Client: What surface does my minibinder cover on this pectinesterase inhibitor domain-containing protein from Pooideae?

Target: MRPFQALSLLAILLASSSSSGASVLEDACKSIAATNKGIGYDYCIKFFQASKKSSTADIRGLALIAVKITGATAASTVKRIHALKASDKDKKTREGLSDCADVYSQAVDELRAAAKGIASGVPRGLRDAATNLSAAMGAPGTCEEGFGELGVKSPLTAENSEFFKEATLALSVTSELSS

Starting binder: RRRRRGARFSRSIAENARQFAALGNTELAEFKLDYLEQFRDENPEYRDEADEAISEVREYMRRQ

Modelled complex:
């Protein structure tokens, strides 16, 4: 009997077993989409796939990935705010941008602390991470309301909306760990 | 803590809780409410604003 024929039958059985399992990422994104109508499964998958590590991550690894992506978005938003502030002559708009830079800079620090809490792997660290995520998640609404109180149109509505969506993914995954 | 912007922050966290409740995510809605209560207790200068925001979220969730 040739080894190739025996290997072919074994390969068929292994392929069937492999193809029947869902990844941790797929299961997490199904759960997130089921509990968050505004966040689709495809958005969730693409969000995590920005990190190559997502395909083999456990749920803690996914939480770390989500918090780090969300932190990078907060940091990019601060840079965007500085660029807008440099080119805008309206004093009220510049004041609102300064307030938004402050809240997003604090969100960067909070997301960095959340990543440390998740990386610790202990229950207190996970609770601290969820608390820091909740604080960071306050940034987009605080920013938008600031422009409203100044009586000017927010130039950051898209960035605020994207950050909220990313922070929701991060908090959803992190809360699964602490439950 | 966002002490200098605490009134806006209180309303932003309350809006997060209502958003989660509207999405059907009761667990995260309650978690955000608990966070807002902790913020109130730790920031007495914003107690009135935080209490109002908490009350509004609880009323919203009751109607759901």
């Amino acid at each position: 009997m040739r080894p190739f024929q025996a290997l072919s039958l074994l390969a068929i059985l292994l392929a069937s077993s492999s193809s029947s399992g869902a990844s941790v990422l797929e299961d997490a994104c199904k759960s997130i989409a089921a509990t968050n109508k505004g966040i689709g499964y495809d958005y969730c998958i693409k969000f995590f796939q920005a990190s190559k590590k997502s395909s083999t991550a456990d749920i803690r690894g996914l939480a770390l990935i989500a918090v780090k992506i969300t932190g990078a978005t907060a940091a990019s938003t601060v840079k965007r705010i500085h660029a807008l502030k440099a080119s805008d002559k309206d004093k009220k708009t510049r004041e609102g941008l300064s307030d938004c830079a402050d809240v997003y800079s604090q969100a960067v620090d909070e997301l960095r602390a959340a990543a440390k809490g998740i990386a610790s792997g202990v229950p207190r660290g996970l609770r601290d991470a969820a608390t820091n995520l909740s604080a960071a998640m306050g940034a987009p609404g605080t920013c938008e309301e600031g422009f409203g109180e100044l009586g000017v149109k927010s130039p950051l509505t898209a960035e605020n909306s994207e950050f909220f969506k990313e922070a929701t993914l991060a908090l959803s995954v992190t809360s699964e760990l602490s439950s | 803590r966002r002490r200098r912007r605490g009134a806006r922050f209180s309303r932003s966290i309350a809006e997060n809780a209502r958003q989660f409740a509207a999405l059907g995510n009761t667990e995260l809605a309650e978690f955000k409410l608990d966070y807002l209560e902790q913020f109130r207790d730790e920031n007495p200068e914003y107690r009135d604003e935080a209490d109002e925001a908490i009350s509004e979220v609880r009323e919203y969730m009751r109607r759901q």

Consultant: Its two helices cover a mostly helical face, centred on the target's small S134, A135 and G138. Acidic D99, E145 and E149 lie to one side, hydrophobic M137, F164 and L171 to the other. All structures and outcomes here are computed, not measured. Changes are always in the binder, and the residues they contact are the target's.

Client: What about R to H at position 5 and I to E at 13, in the first helix?

Consultant: R5 forms salt bridges with D99 and D102; I13 grazes S134 and G138. Predicted binding is weaker. H5 rests against D99 and T142, and E13 hydrogen-bonds to G138's backbone. Burying glutamate may cost more than that bond returns.

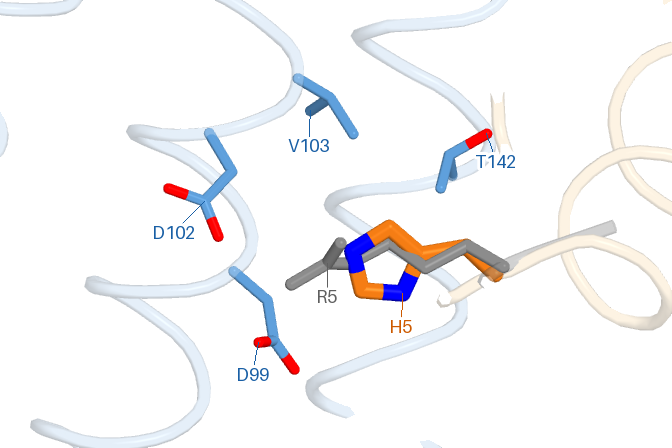
R to H at position 5 near target D99, D102 and T142, with the old side chain gray, the new orange and target residues blue. These views use one predicted model apiece and draw its polar contacts as dashes; the discussion ignores those that don't recur across predictions.

Client: And R to L at position 5, I to L at 13 and L to M at 28?

Consultant: R5 and I13 start as before, while L28, in the second helix, touches L171. This is a predicted gain, and all three changes carry forward. L5 packs against D99 and T142; the other two keep their partners. Position 5's salt bridges appear dispensable.

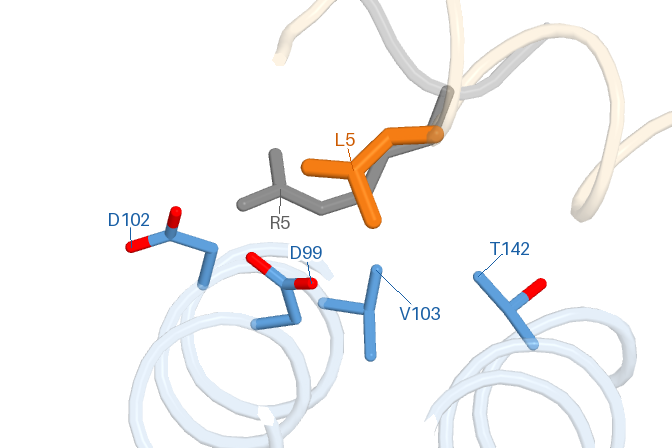
R to L at position 5, near target D99 and T142.

Client: F to H at position 9, with L to M at 13?

Consultant: F9 covers A135 and G138; L13 skims S134 and G138. Predicted binding is much weaker than for the best design so far. H9 hydrogen-bonds to T142 but leaves A135, and M13 has no lasting contact. Poorer coverage of the centre may be responsible.

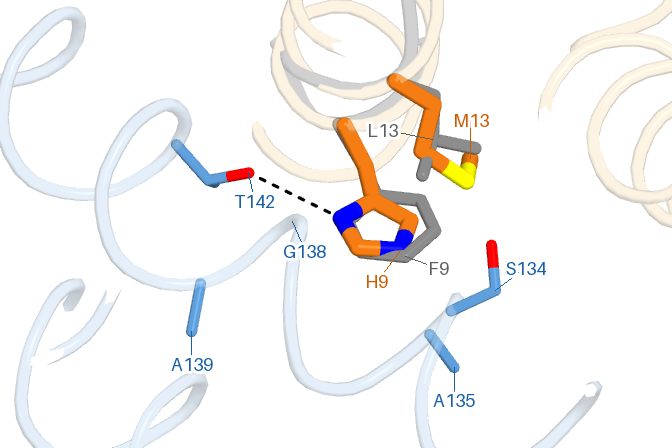
F to H at position 9 and L to M at 13, near target A135, G138 and T142.

Client: R to K at position 8, F to N at 31 and Y to F at 35?

Consultant: R8 pairs with D99 and E149, F31 touches A130 and L171, and Y35 covers T131, S134 and A135. Predicted binding is essentially unchanged, so nothing is kept. K8 retains the E149 bridge and F35 the same packing, perhaps enough to tolerate N31 losing contact.

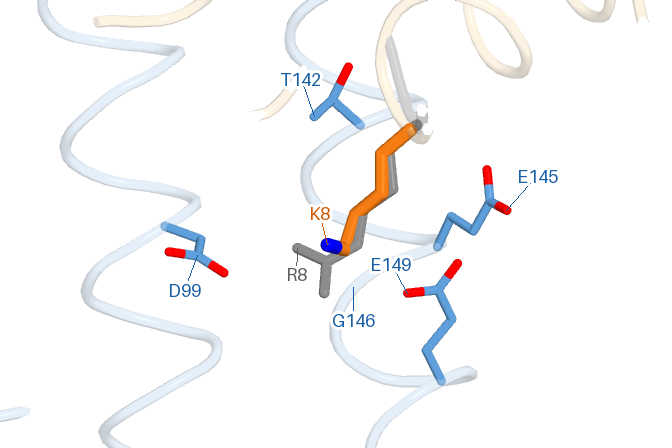
R to K at position 8, near target D99 and E149.

Client: How about R to I at position 8 and N to H at 25?

Consultant: Besides its salt bridges, R8 lies along T142, E145 and G146. N25, in the binder's loop, hydrogen-bonds to T35 and N36. The predicted loss is large. I8 still packs but cannot pair with the acids, and H25 drops the N36 bond; either could matter.

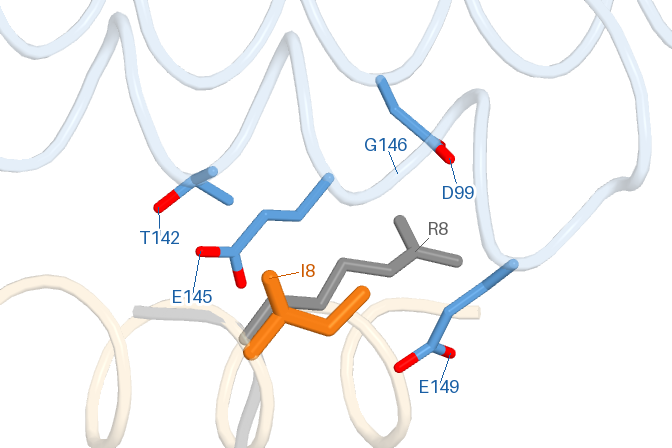
R to I at position 8, near target D99, E145 and E149.

Client: R to E at position 11, plus K to Y at 32?

Consultant: R11 bridges to E145 and E149; K32 bonds to S134's backbone and touches M137. This candidate is expected to be a far weaker binder. No reliable pose emerges, though repulsion between E11 and the target's acids is plausible.

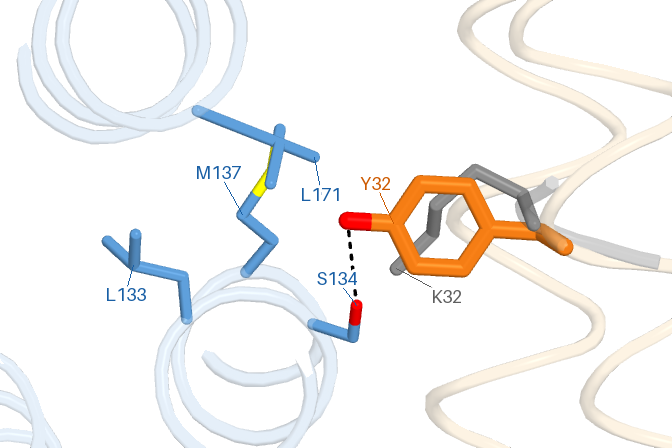
K to Y at position 32, near target S134 and M137.

Client: F to Y at position 9 and K to T at 32?

Consultant: F9 sits on A135 and G138, K32 on S134 and M137. Predicted binding is much stronger, making this the best design so far. Y9 hydrogen-bonds to A135's backbone and packs against G138 and T142, while T32 only brushes S134. A ring with a hydroxyl probably suits this exposed backbone, though neither change is tested alone.

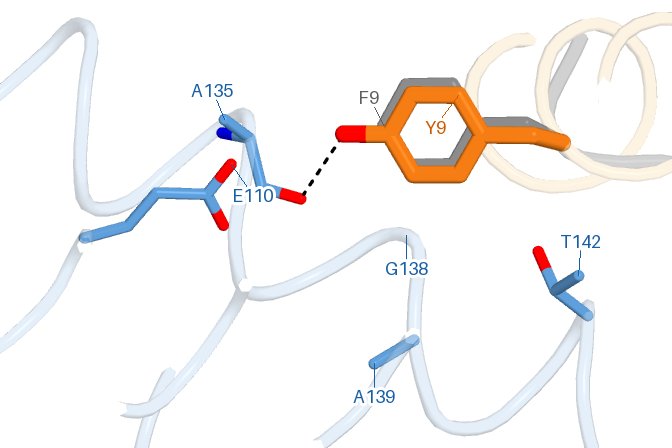
F to Y at position 9, near target A135, G138 and T142.

Client: What of L to Q at position 5 and L to R at 13?

Consultant: L5 touches D99, and L13 now rests on G138. Predicted binding is far weaker, with no dependable placement. Arginine may be too long and charged to fit against glycine.

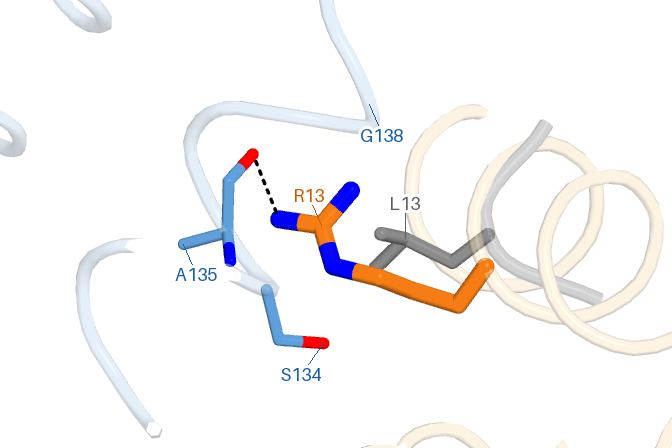
L to R at position 13, near target S134, A135 and G138.

Client: F to G at position 20, with N to Q at 25?

Consultant: F20 covers M137, F164 and T168; N25 bonds to T35 and N36. The result is a predicted loss. G20 makes no stable contact, and Q25 keeps only N36. Uncovering the hydrophobic patch likely hurts, and glycine can also loosen a helix.

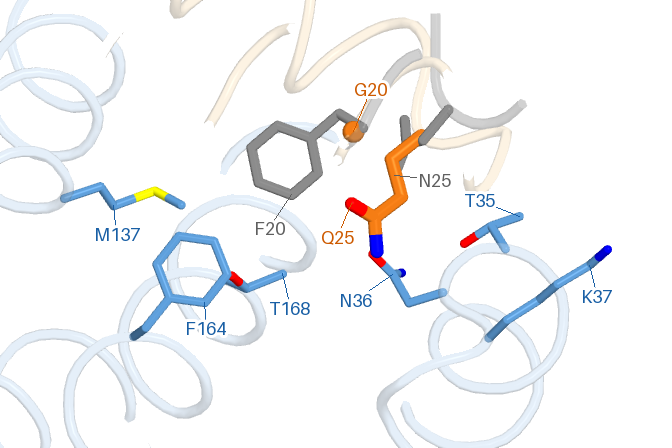
F to G at position 20 and N to Q at 25, near target N36, M137 and F164.

Client: L to F at position 13 and F to L at 20?

Consultant: L13 meets G138, and F20 that hydrophobic patch. A much weaker binder is expected, and its pose is uncertain. The swap may crowd the centre while underfilling the patch.

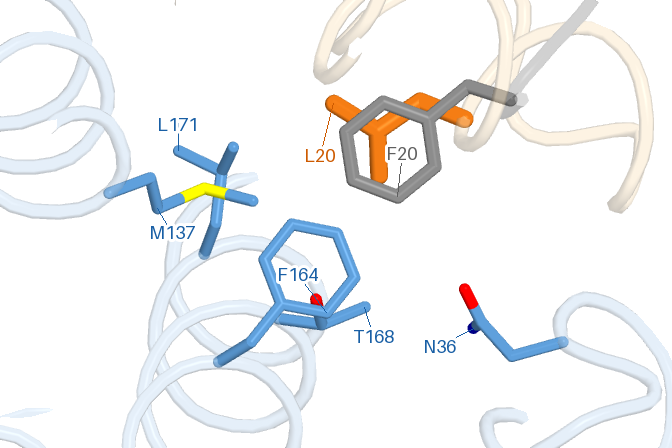
F to L at position 20, near target M137, F164 and T168.

Client: And L to F at position 5 with S to L at 12?

Consultant: L5 contacts D99; S12 nestles against G141 and bonds to the backbone of G138 and T142. There is a large predicted loss, without a trustworthy pose. Leucine cannot make serine's side-chain bonds and probably lacks room.

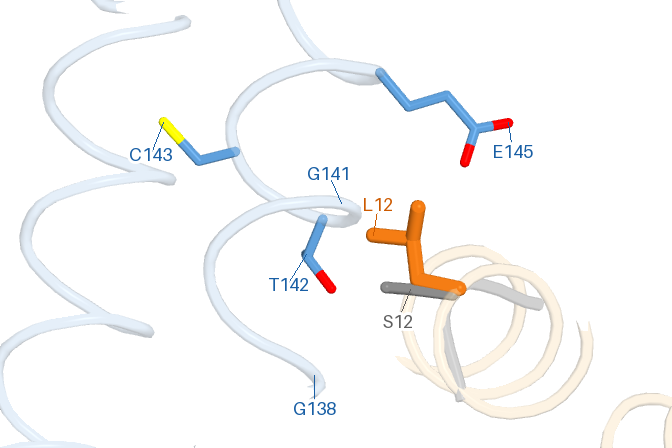
S to L at position 12, overlaid on the earlier pose, near target G138, G141 and T142.

Client: R to E at position 8 and L to M at 23?

Consultant: R8 pairs with D99 and E149, and L23 touches K37. Predicted binding holds about level, and neither change is kept. E8 still packs, despite the like charge of E149 nearby. M23 reaches N36 and F164 and makes a backbone bond with K37, possibly compensating.

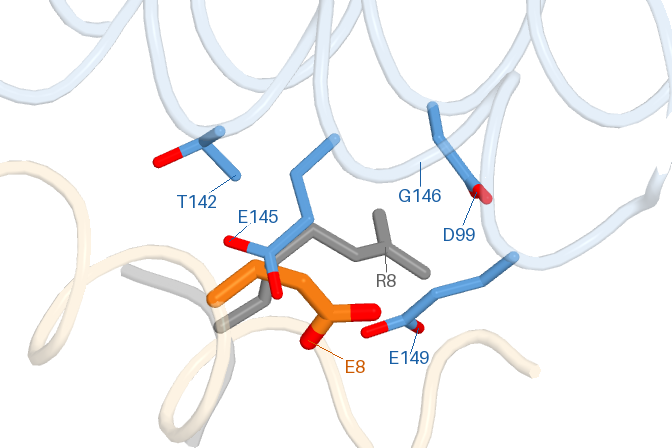
R to E at position 8, near target E145 and E149.

Client: R to Q at position 8, N to Q at 16 and F to H at 31?

Consultant: R8 has those same bridges, N16 bonds to M137's backbone and touches F164, and F31 meets A130 and S175. Predicted binding is much weaker. Q8 hydrogen-bonds to E149 and H31 to S175, while Q16 keeps only F164. The new bonds apparently cannot replace what goes.

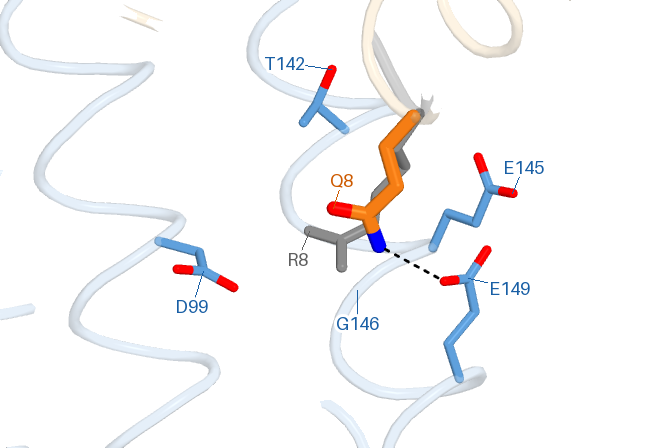
R to Q at position 8, near target D99 and E149.

Client: Y to R at position 9, with E to A at 27?

Consultant: Y9 engages A135, G138 and T142; E27 hardly reaches S175. This is expected to be a weaker binder. R9 keeps the A135 bond and adds Q106 and an E110 salt bridge; A27 has no steady partner. The lost ring packing may outweigh those additions.

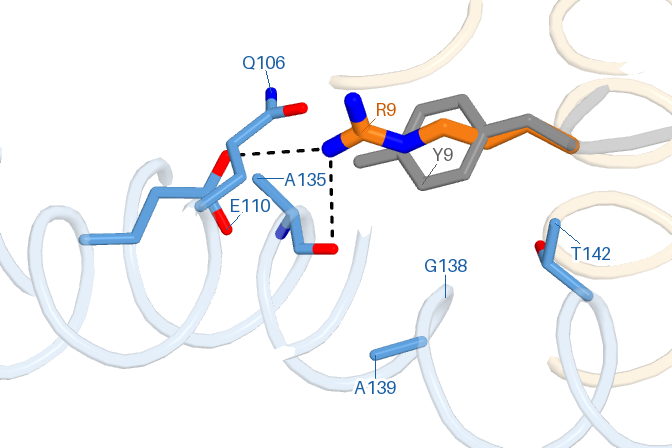
Y to R at position 9, near target Q106, E110 and A135.

Client: E to Q at position 27 and Y to L at 35?

Consultant: E27 grazes S175, while Y35 spans T131, S134 and A135. A large predicted loss follows. Q27 stays marginal and L35 misses T131, suggesting that this stretch needs a ring's breadth.

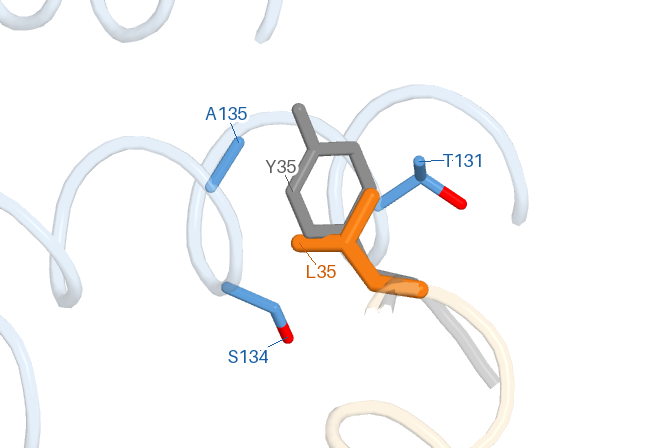
Y to L at position 35, near target T131, S134 and A135.

Client: L to D at position 23 and T to V at 32?

Consultant: L23 leans on K37, and T32 brushes S134. Predicted binding is stronger, and both changes are kept. D23 still touches K37, V32 skims S134 and M137, and binder F31 gains a backbone bond to S134. Charge attraction to K37 might help, but the contacts offer no clear explanation.

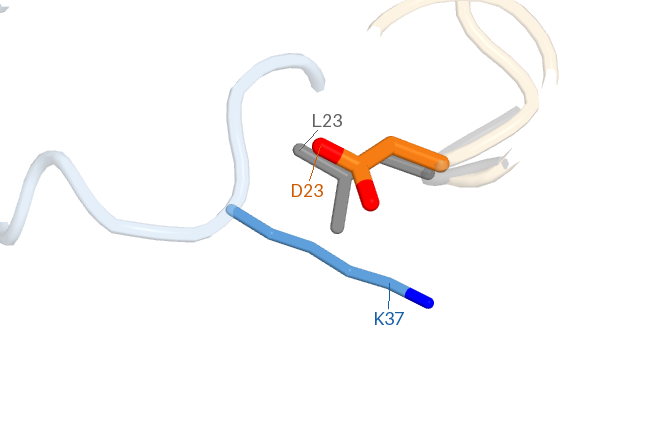
L to D at position 23, near target K37.

Client: Which design is best overall?

Consultant: That candidate, with far stronger predicted binding than the start. It carries L5, Y9, L13, D23, M28 and V32: RRRRLGARYSRSLAENARQFAADGNTEMAEFVLDYLEQFRDENPEYRDEADEAISEVREYMRRQ

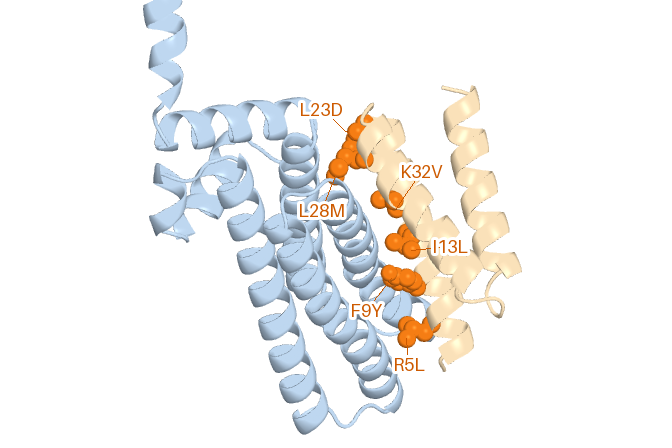
The final complex, target pale blue and binder pale orange, with changed side chains as orange spheres.

Client: So what does this target want?

Consultant: Since changes come in groups, individual preferences are inferred. At the centre, the predictions favor a binder with tyrosine at 9, a small hydrogen-bonding residue at 12, leucine at 13 and an aromatic ring at 35. Around the hydrophobic patch they favor binder F20, M28 and F31, with N16 and N25 bonding to target backbone. The acidic side suits leucine at 5 and positive residues at 8 and 11, though the charge at 8 seems negotiable. Aspartate at 23 and valine at 32 are favored together. The predictions argue against bulk at 12, charge or a ring at 13, an acid at 11, and giving up the large rings at 9, 20 and 35.